# Nanobody substitutions against an Enterobacterales type III secretion protein

The target is a type III secretion protein from Enterobacterales.

Target sequence: MKLPDSLAALESVHVVKMRSDRLILDVAEQRAWCSCFPQGVCIAMDTGLTVSDVDWLQRVCLWFASVPTCVNDSLLVESERLFLLRLNRTTFSTQEWEASLSKQQDIADWLIRFGEKSGLLLHPHSGA

Starting nanobody, numbered sequentially along the chain: QVQLVESGGGLAQAGGSLRLSCAASGRTEDIYIMAWFRQPPGKEREFVAAGNVRRGTTYYADSVKGRFTISRDNAKNTVYLQMNSLKPEDTAVYYCAALVGFGVYDEGKYDYWGQGTQVTVSS

Computed backbone of the complex, before any changes:
């Protein structure tokens, strides 16, 4: 598996390891994985949040559902860790990739603050 | 590449303590998780403890919770396993491992392994 050339061209993107099913990346200090599908390229950013129980996860999901500018983003639990997934088009330009990753990082930052504070944070979309 | 070197193994009495060290060298910036696995005599290797080097999150097997503590010295790229209240069933070869990606509990996902250090706990 190989990154699209337009994604690989970003200075903030570094491939850490290649695996058969996934690439391990750093995106501006954020550890992530990448998978390519026929429909697009999935970037999964590790939030660092551990899923502590069902009630906590429900609160996080309800908060996430309240974000009105959520574009192609979803939450994934893998090995008790919460990832923020974003599906991107394989045909994105370098500028489109930069904008998409920047927005995903902003949402991840708000999600991390919400998860640590258990629902005290404001909605992350308010400056987009 | 990353190289891992364990130290601190040896003989202990039941109820005693040992502290294992694992020093990482090479491209240590690639490491996301550092972990300890152990292989008891005649058994399969099993997860013991892990720590996320960027976020500080720690993980423990149920059998060692409350007795073992994982910690890290970031300046030295070294992880420690403090083993207290040792039991004879803790006897094993202890391996340090480093994970670049994800899957903390899955030994098949780990990218780098040390040579192992023997821990023997007598009754």
């Amino acid at each position: 598996m190989k990154l699209p050339d337009s994604l690989a061209a970003l200075e903030s993107v570094h491939v850490v390891k290649m695996r058969s099913d996934r690439l391990i990346l750093d995106v501006a200090e954020q550890r992530a994985w990448c998978s390519c599908f026929p429909q697009g390229v999935c970037i999964a950013m590790d939030t660092g949040l551990t899923v502590s129980d069902v009630d906590w996860l429900q609160r996080v999901c309800l908060w996430f559902a309240s974000v009105p500018t959520c574009v192609n983003d979803s939450l994934l639990v893998e090995s008790e860790r919460l990832f923020l997934l974003r599906l991107n088009r394989t045909t994105f330009s370098t500028q489109e990739w930069e904008a998409s990753l920047s927005k995903q990082q902003d949402i991840a930052d708000w999600l991390i603050r919400f998860g640590e504070k258990s629902g005290l944070l404001l909605h992350p979309h308010s400056g987009a | 590449q990353v190289q891992l070197v364990e130290s601190g193994g040896g003989l202990a009495q039941a109820g005693g303590s040992l502290r294992l060290s694992c020093a990482a060298s090479g491209r240590t910036e690639d490491i996301y998780i550092m972990a300890w696995f152990r292989q008891p005599p005649g058994k399969e290797r099993e997860f013991v403890a892990a720590g996320n080097v960027r976020r500080g999150t720690t993980y423990y097997a149920d059998s060692v919770k409350g007795r073992f503590t994982i910690s890290r010295d970031n300046a030295k790229n070294t992880v420690y396993l403090q083993m207290n209240s040792l039991k004879p069933e803790d006897t094993a070869v202890y391996y340090c491992a480093a994970l670049v990606g994800f899957g903390v509990y899955d030994e098949g996902k780990y990218d780098y392994w040390g040579q192992g250090t023997q821990v023997t706990v007598s009754s």

All structures and binding outcomes described here are computational predictions, not measurements.

## 1. V100F and D111Q

Together, V100F and D111Q in CDR3 are expected to reduce affinity sharply. In the starting nanobody, Val100 rests against the target's Val16, Lys17 and Ile24, while Asp111 forms salt bridges with target Lys17 and Arg19. The variant cannot be placed reliably. Phenylalanine may be too bulky, and glutamine lacks the complementary charge.

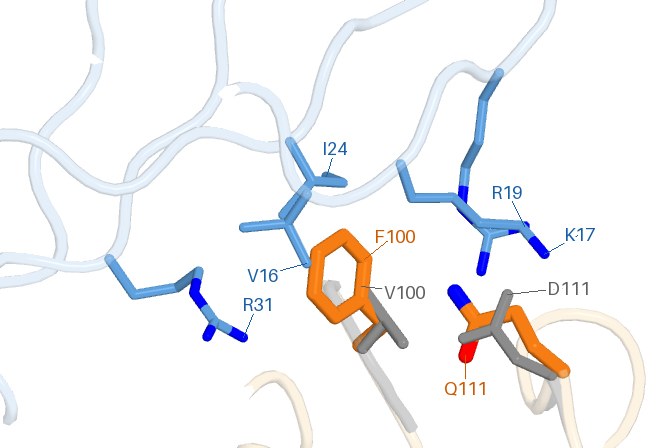
V100F and D111Q overlaid on the earlier pose near target Val16, Lys17, Arg19 and Ile24, with old side chains gray, new ones orange and target residues blue. Dashes in these pictures mark polar contacts in a single prediction; the text goes by what most predictions agree on, which may be fewer bonds.

## 2. Y59H and G101S

Y59H in CDR2 with G101S in CDR3 is expected to reduce affinity. The binder's Tyr59 hydrogen-bonds to target Arg81, and its Gly101 grazes target Ile24. Histidine's shorter reach or serine's added bulk could be responsible, but no dependable pose emerges to show which.

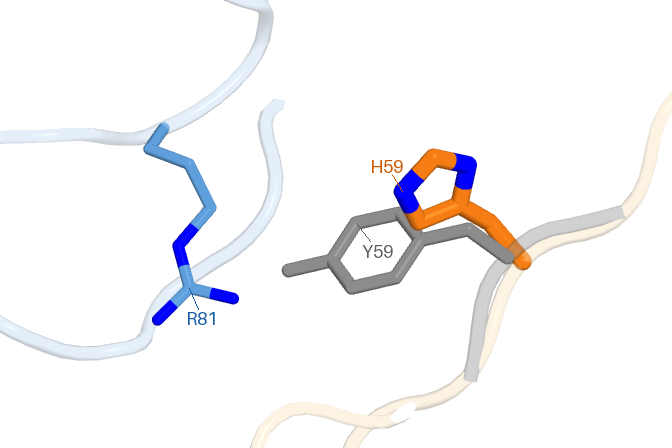
Y59H overlaid on the earlier pose beside target Arg81.

## 3. L99D and D111E

The CDR3 pair L99D and D111E is expected to enhance affinity. Where Leu99 only brushes target Arg19, Asp99 forms a salt bridge, and Glu111 keeps the bridges to target Lys17 and Arg19. A second carboxylate plausibly suits this basic patch, although contacts also shift elsewhere. Both substitutions are carried forward.

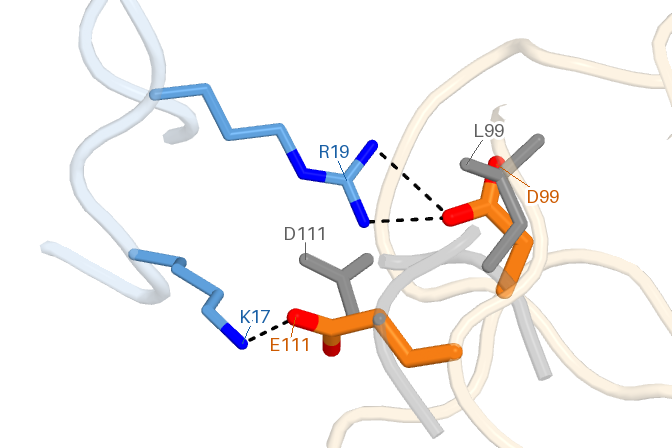
L99D and D111E beside target Lys17 and Arg19.

## 4. N52I and T57F

Combining N52I and T57F in CDR2 is expected to enhance affinity over design 3. Thr57's hydrogen bond to the backbone of target Gly48 gives way to Phe57 packing against target Gly48 and Ile112, and the binder's Tyr59 now bonds to that backbone. Ile52 makes only glancing contacts, while the binder's Asp30 gains a hydrogen bond to target His14. Covering nonpolar surface may explain the gain, though neither substitution is tested alone. This becomes the best design so far.

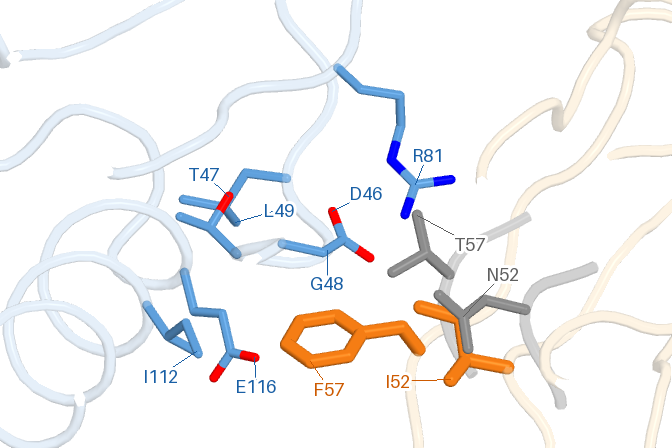
N52I and T57F near target Asp46, Gly48, Arg81 and Ile112.

## 5. R54Y and F57N

R54Y and F57N in CDR2 are expected to reduce affinity greatly. Arg54 forms a salt bridge with target Asp26, whereas Tyr54 finds no lasting partner. Asn57 hydrogen-bonds to the backbone of target Gly48 but loses Phe57's contact with target Ile112. The design thus gives up both a charge pair and hydrophobic packing.

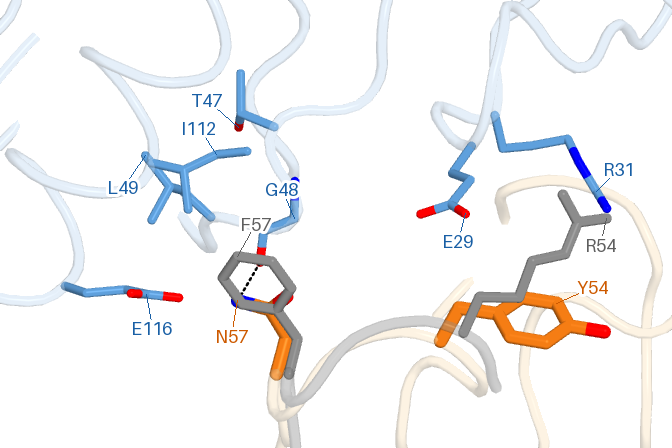
R54Y and F57N near target Glu29, Arg31, Gly48 and Ile112.

## 6. Y32Q and V104Y

With Y32Q in CDR1 and V104Y in CDR3, affinity is expected to fall. Gln32 still lies against target Arg31 but loses Tyr32's packing and hydrogen bond with target Asp46. Tyr104 adds target Thr50 to Val104's contact with target Arg81, which apparently does not compensate.

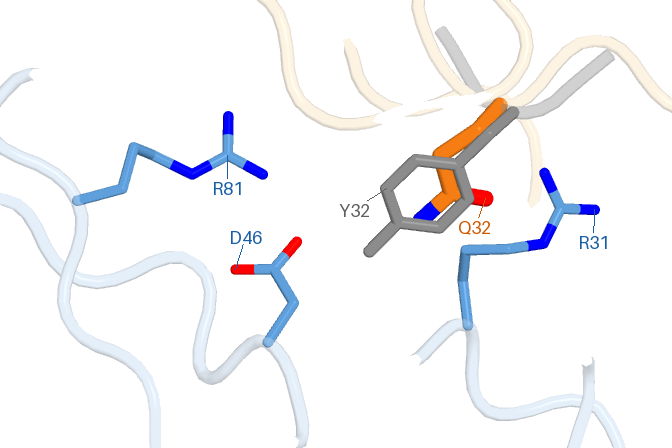
Y32Q near target Arg31, Asp46 and Arg81.

## 7. F102L

On its own, F102L in CDR3 is expected to reduce affinity sharply. Leu102 touches the same target residues as Phe102: Arg31, Ala32, Trp33, Asp46 and Phe83. The binder's Asp30 loses its bond to target His14, but the contacts hardly explain so large a drop. A flat aromatic ring probably fills this site better than a smaller, branched chain.

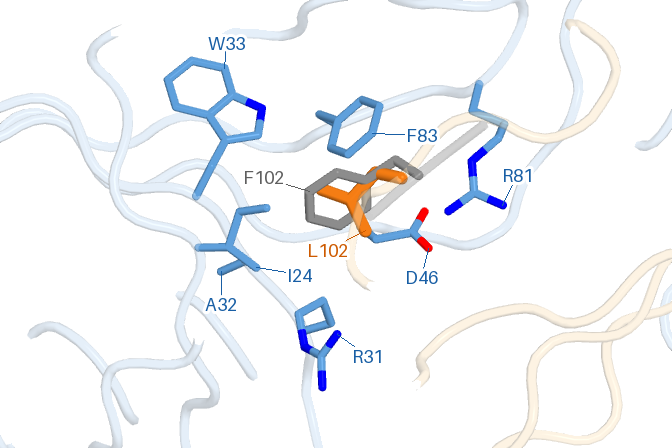
F102L among target Arg31, Ala32, Trp33, Asp46 and Phe83.

## 8. R54F and F102V

A large reduction in affinity is expected from R54F in CDR2 with F102V in CDR3. No reliable pose is found. Phenylalanine cannot reproduce Arg54's salt bridge to target Asp26, and valine presumably leaves much of the site beside target Trp33 and Phe83 empty.

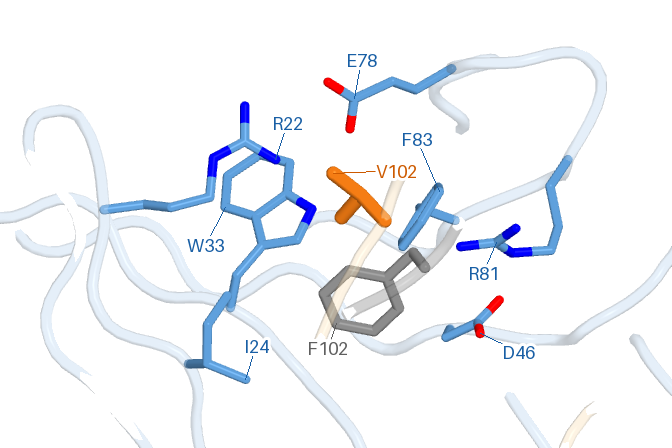
F102V near target Ile24, Trp33, Asp46 and Phe83.

## 9. F57R and E111D

F57R in CDR2 with E111D in CDR3 is expected to reduce affinity. Arg57 gains a salt bridge to target Glu116 and a hydrogen bond to the backbone of target Gly48, but leaves target Ile112. Asp111 retains both of Glu111's salt bridges. An exposed ion pair may be a poor trade for hydrophobic packing, though the shorter acid could also contribute.

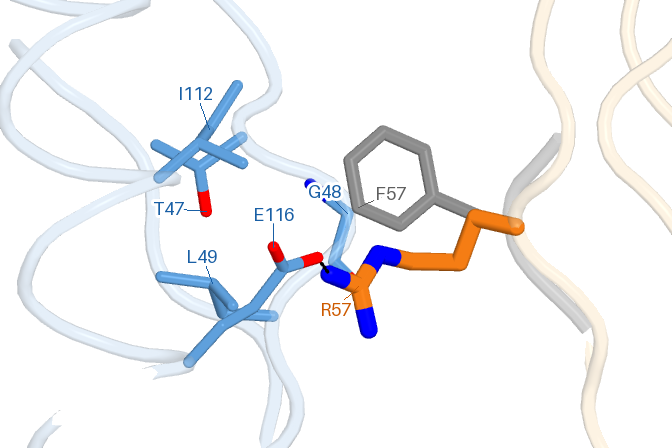
F57R near target Gly48, Ile112 and Glu116.

## 10. I52V and K109T

I52V in CDR2 and K109T in CDR3 are expected to leave affinity essentially unchanged. Val52 skims target Arg81 and Thr109 skims target Arg19, much as the original side chains do. Both positions appear peripheral, and design 4 remains the best design so far.

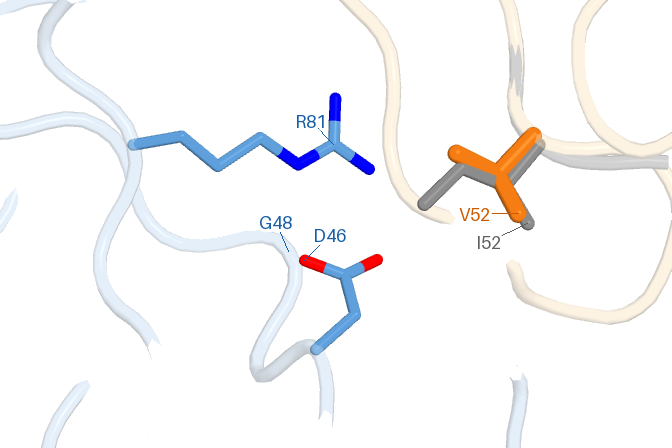
I52V near target Asp46, Gly48 and Arg81.

## 11. V53R

The single CDR2 substitution V53R is expected to enhance affinity. Val53 has no persistent contact, but Arg53 takes over the salt bridge to target Asp26, despite the nearby positive charge of target Arg31. The binder's Arg54 now hydrogen-bonds to target Gln30 and pairs with target Asp109. Engaging two acids instead of one likely accounts for the gain, and V53R is carried forward.

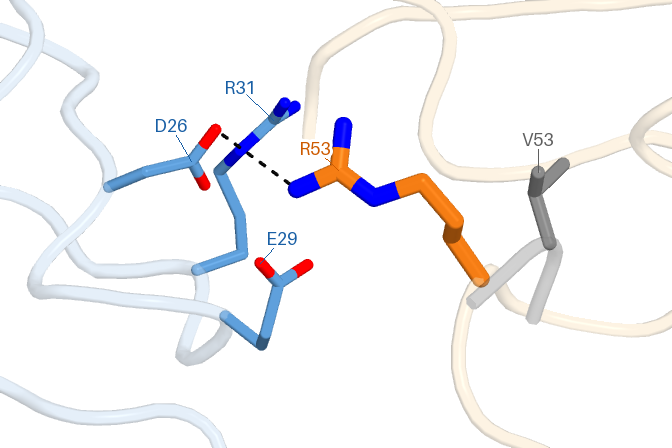
V53R near target Asp26, Glu29 and Arg31.

## 12. D30Y and R53V

Relative to design 11, D30Y in CDR1 with R53V in CDR2 is expected to reduce affinity. Tyr30 keeps Asp30's contacts with target Val16 and Arg31 but not its hydrogen bond to target His14. With valine back at 53, the binder's Arg54 returns to target Asp26 and releases target Gln30 and Asp109, undoing the arrangement of design 11.

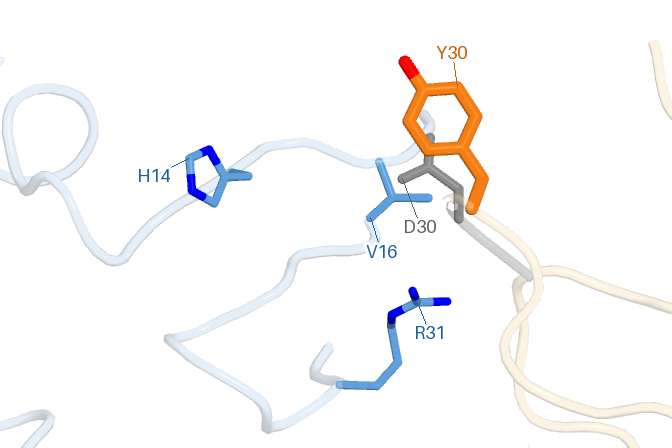
D30Y beside target His14, Val16 and Arg31.

## 13. D30F and F57R

Affinity is expected to drop steeply with D30F in CDR1 and F57R in CDR2. Phe30 cannot make Asp30's hydrogen bond to target His14, and Arg57 again exchanges target Ile112 for Glu116. The binder's Tyr59 and Val104 also stop packing against target Arg81, so the cost may be spread across the interface.

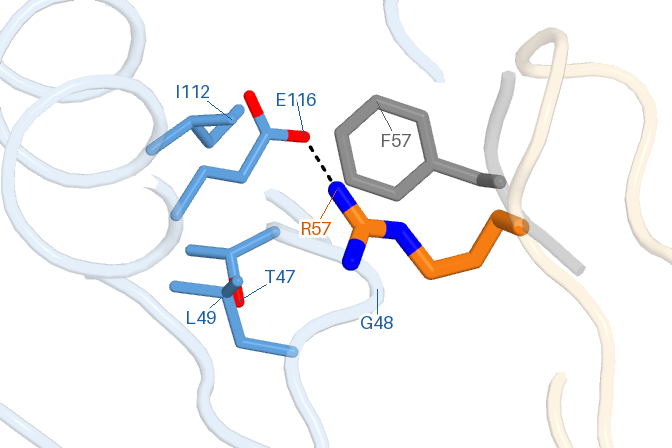
F57R near target Thr47, Gly48, Ile112 and Glu116.

## 14. D99A and Y105D

The CDR3 substitutions D99A and Y105D are expected to reduce affinity markedly. Alanine cannot make Asp99's salt bridge to target Arg19, and aspartate lacks the ring and reach with which Tyr105 packs against and hydrogen-bonds to target Thr50. The variant's placement is uncertain, and either loss may matter.

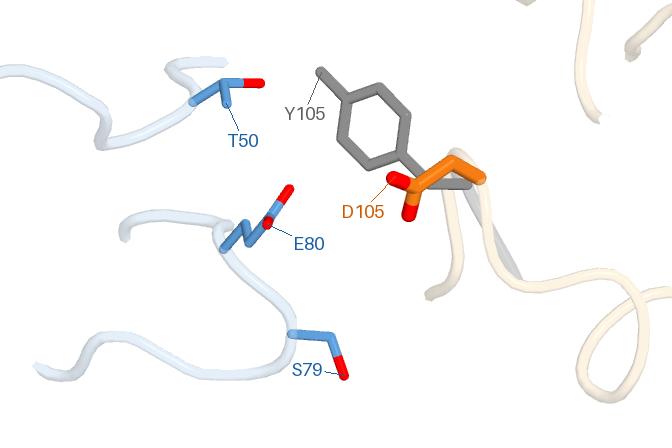
Y105D overlaid on the earlier pose near target Thr50, Ser79 and Glu80.

## 15. R54L and F102H

Pairing R54L in CDR2 with F102H in CDR3 is expected to reduce affinity. Leu54 settles against target Asp46 and Thr47, giving up Arg54's bonds to target Gln30 and Asp109. His102 hydrogen-bonds to target Trp33 and Glu78 but loses Phe102's packing with target Arg31, Ala32 and Asp46. The new contacts seem insufficient to replace the old.

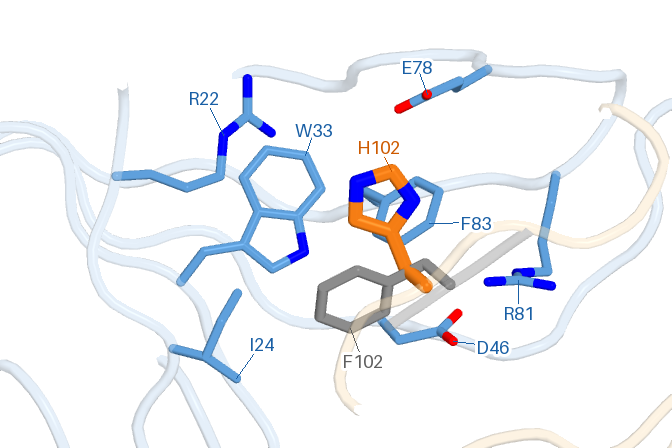
F102H near target Trp33, Asp46, Glu78 and Phe83.

## 16. G101Q

G101Q alone, in CDR3, is expected to reduce affinity sharply. Gln101 packs against target Ile24, which Gly101 only grazes, but the binder loses Asp99's salt bridge to target Arg19 and Tyr105's hydrogen bond to target Thr50. Glycine's small size or backbone freedom probably lets the loop seat properly.

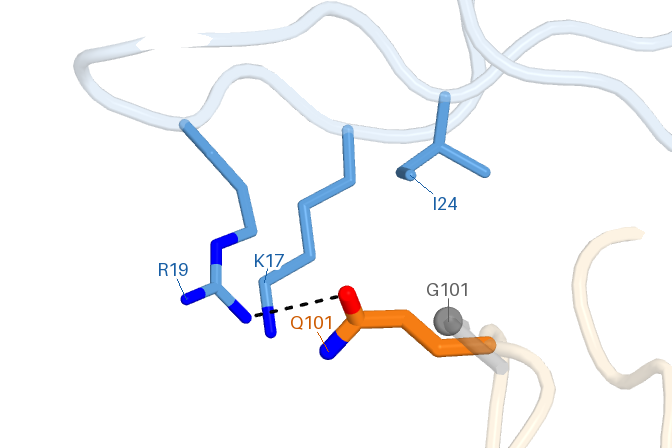
G101Q near target Lys17, Arg19 and Ile24.

## 17. D30Y and F57Y

A reduction in affinity is expected for D30Y in CDR1 with F57Y in CDR2. Tyr30 again forfeits the hydrogen bond to target His14. Tyr57 stays against target Gly48 and hydrogen-bonds to target Glu116, but loses Phe57's contact with target Ile112. Either loss could underlie the decline.

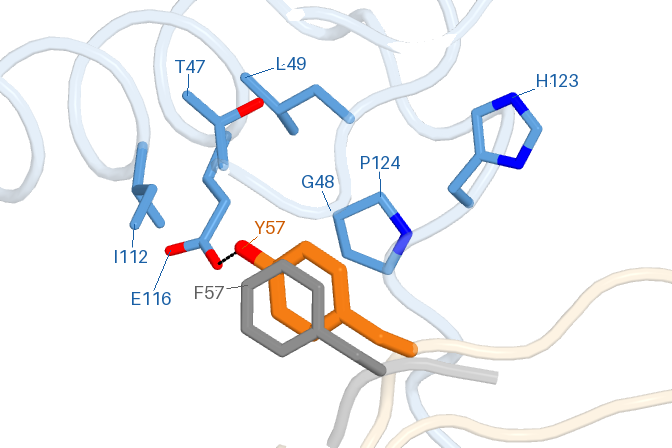
F57Y near target Gly48, Ile112 and Glu116.

## What the predictions favor

Design 11 is the best overall, carrying N52I, V53R, T57F, L99D and D111E. Its interface is modelled with confidence, and its predicted affinity is far higher than that of the starting nanobody.

Final sequence: QVQLVESGGGLAQAGGSLRLSCAASGRTEDIYIMAWFRQPPGKEREFVAAGIRRRGFTYYADSVKGRFTISRDNAKNTVYLQMNSLKPEDTAVYYCAADVGFGVYDEGKYEYWGQGTQVTVSS

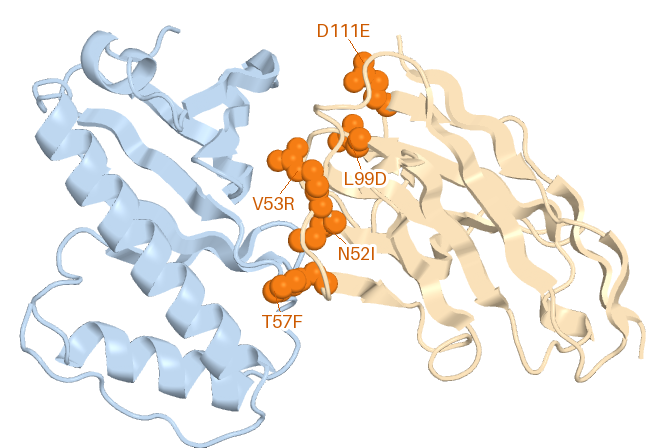
The final complex, with the target pale blue, the binder pale orange and side chains that differ from the start as orange spheres.

The predictions favor a nonpolar aromatic ring at binder position 102, against target Trp33 and Phe83, and glycine at 101. Single substitutions support both preferences. They also favor matched charges on either side: binder Arg53 and Arg54 facing target Asp26 and Asp109, and acids at binder positions 99 and 111 facing target Lys17 and Arg19. Of these, only Arg53 is tested alone.

Paired substitutions give weaker support for keeping the binder's Phe57 against target Gly48 and Ile112, Val100 against target Val16, and Asp30 beside target His14. The same holds for the binder's Tyr32, Tyr59 and Tyr105, which hydrogen-bond to target Asp46, Arg81 and Thr50, respectively. Binder positions 52 and 109 appear tolerant of the changes tried.

The predictions argue against shrinking the binder's Phe102, enlarging its Gly101, neutralizing its paired charges, or placing an aromatic residue at position 30. They also disfavor trading the packing against target Ile112 for a polar contact with target Glu116, since every design making that exchange is expected to bind less tightly.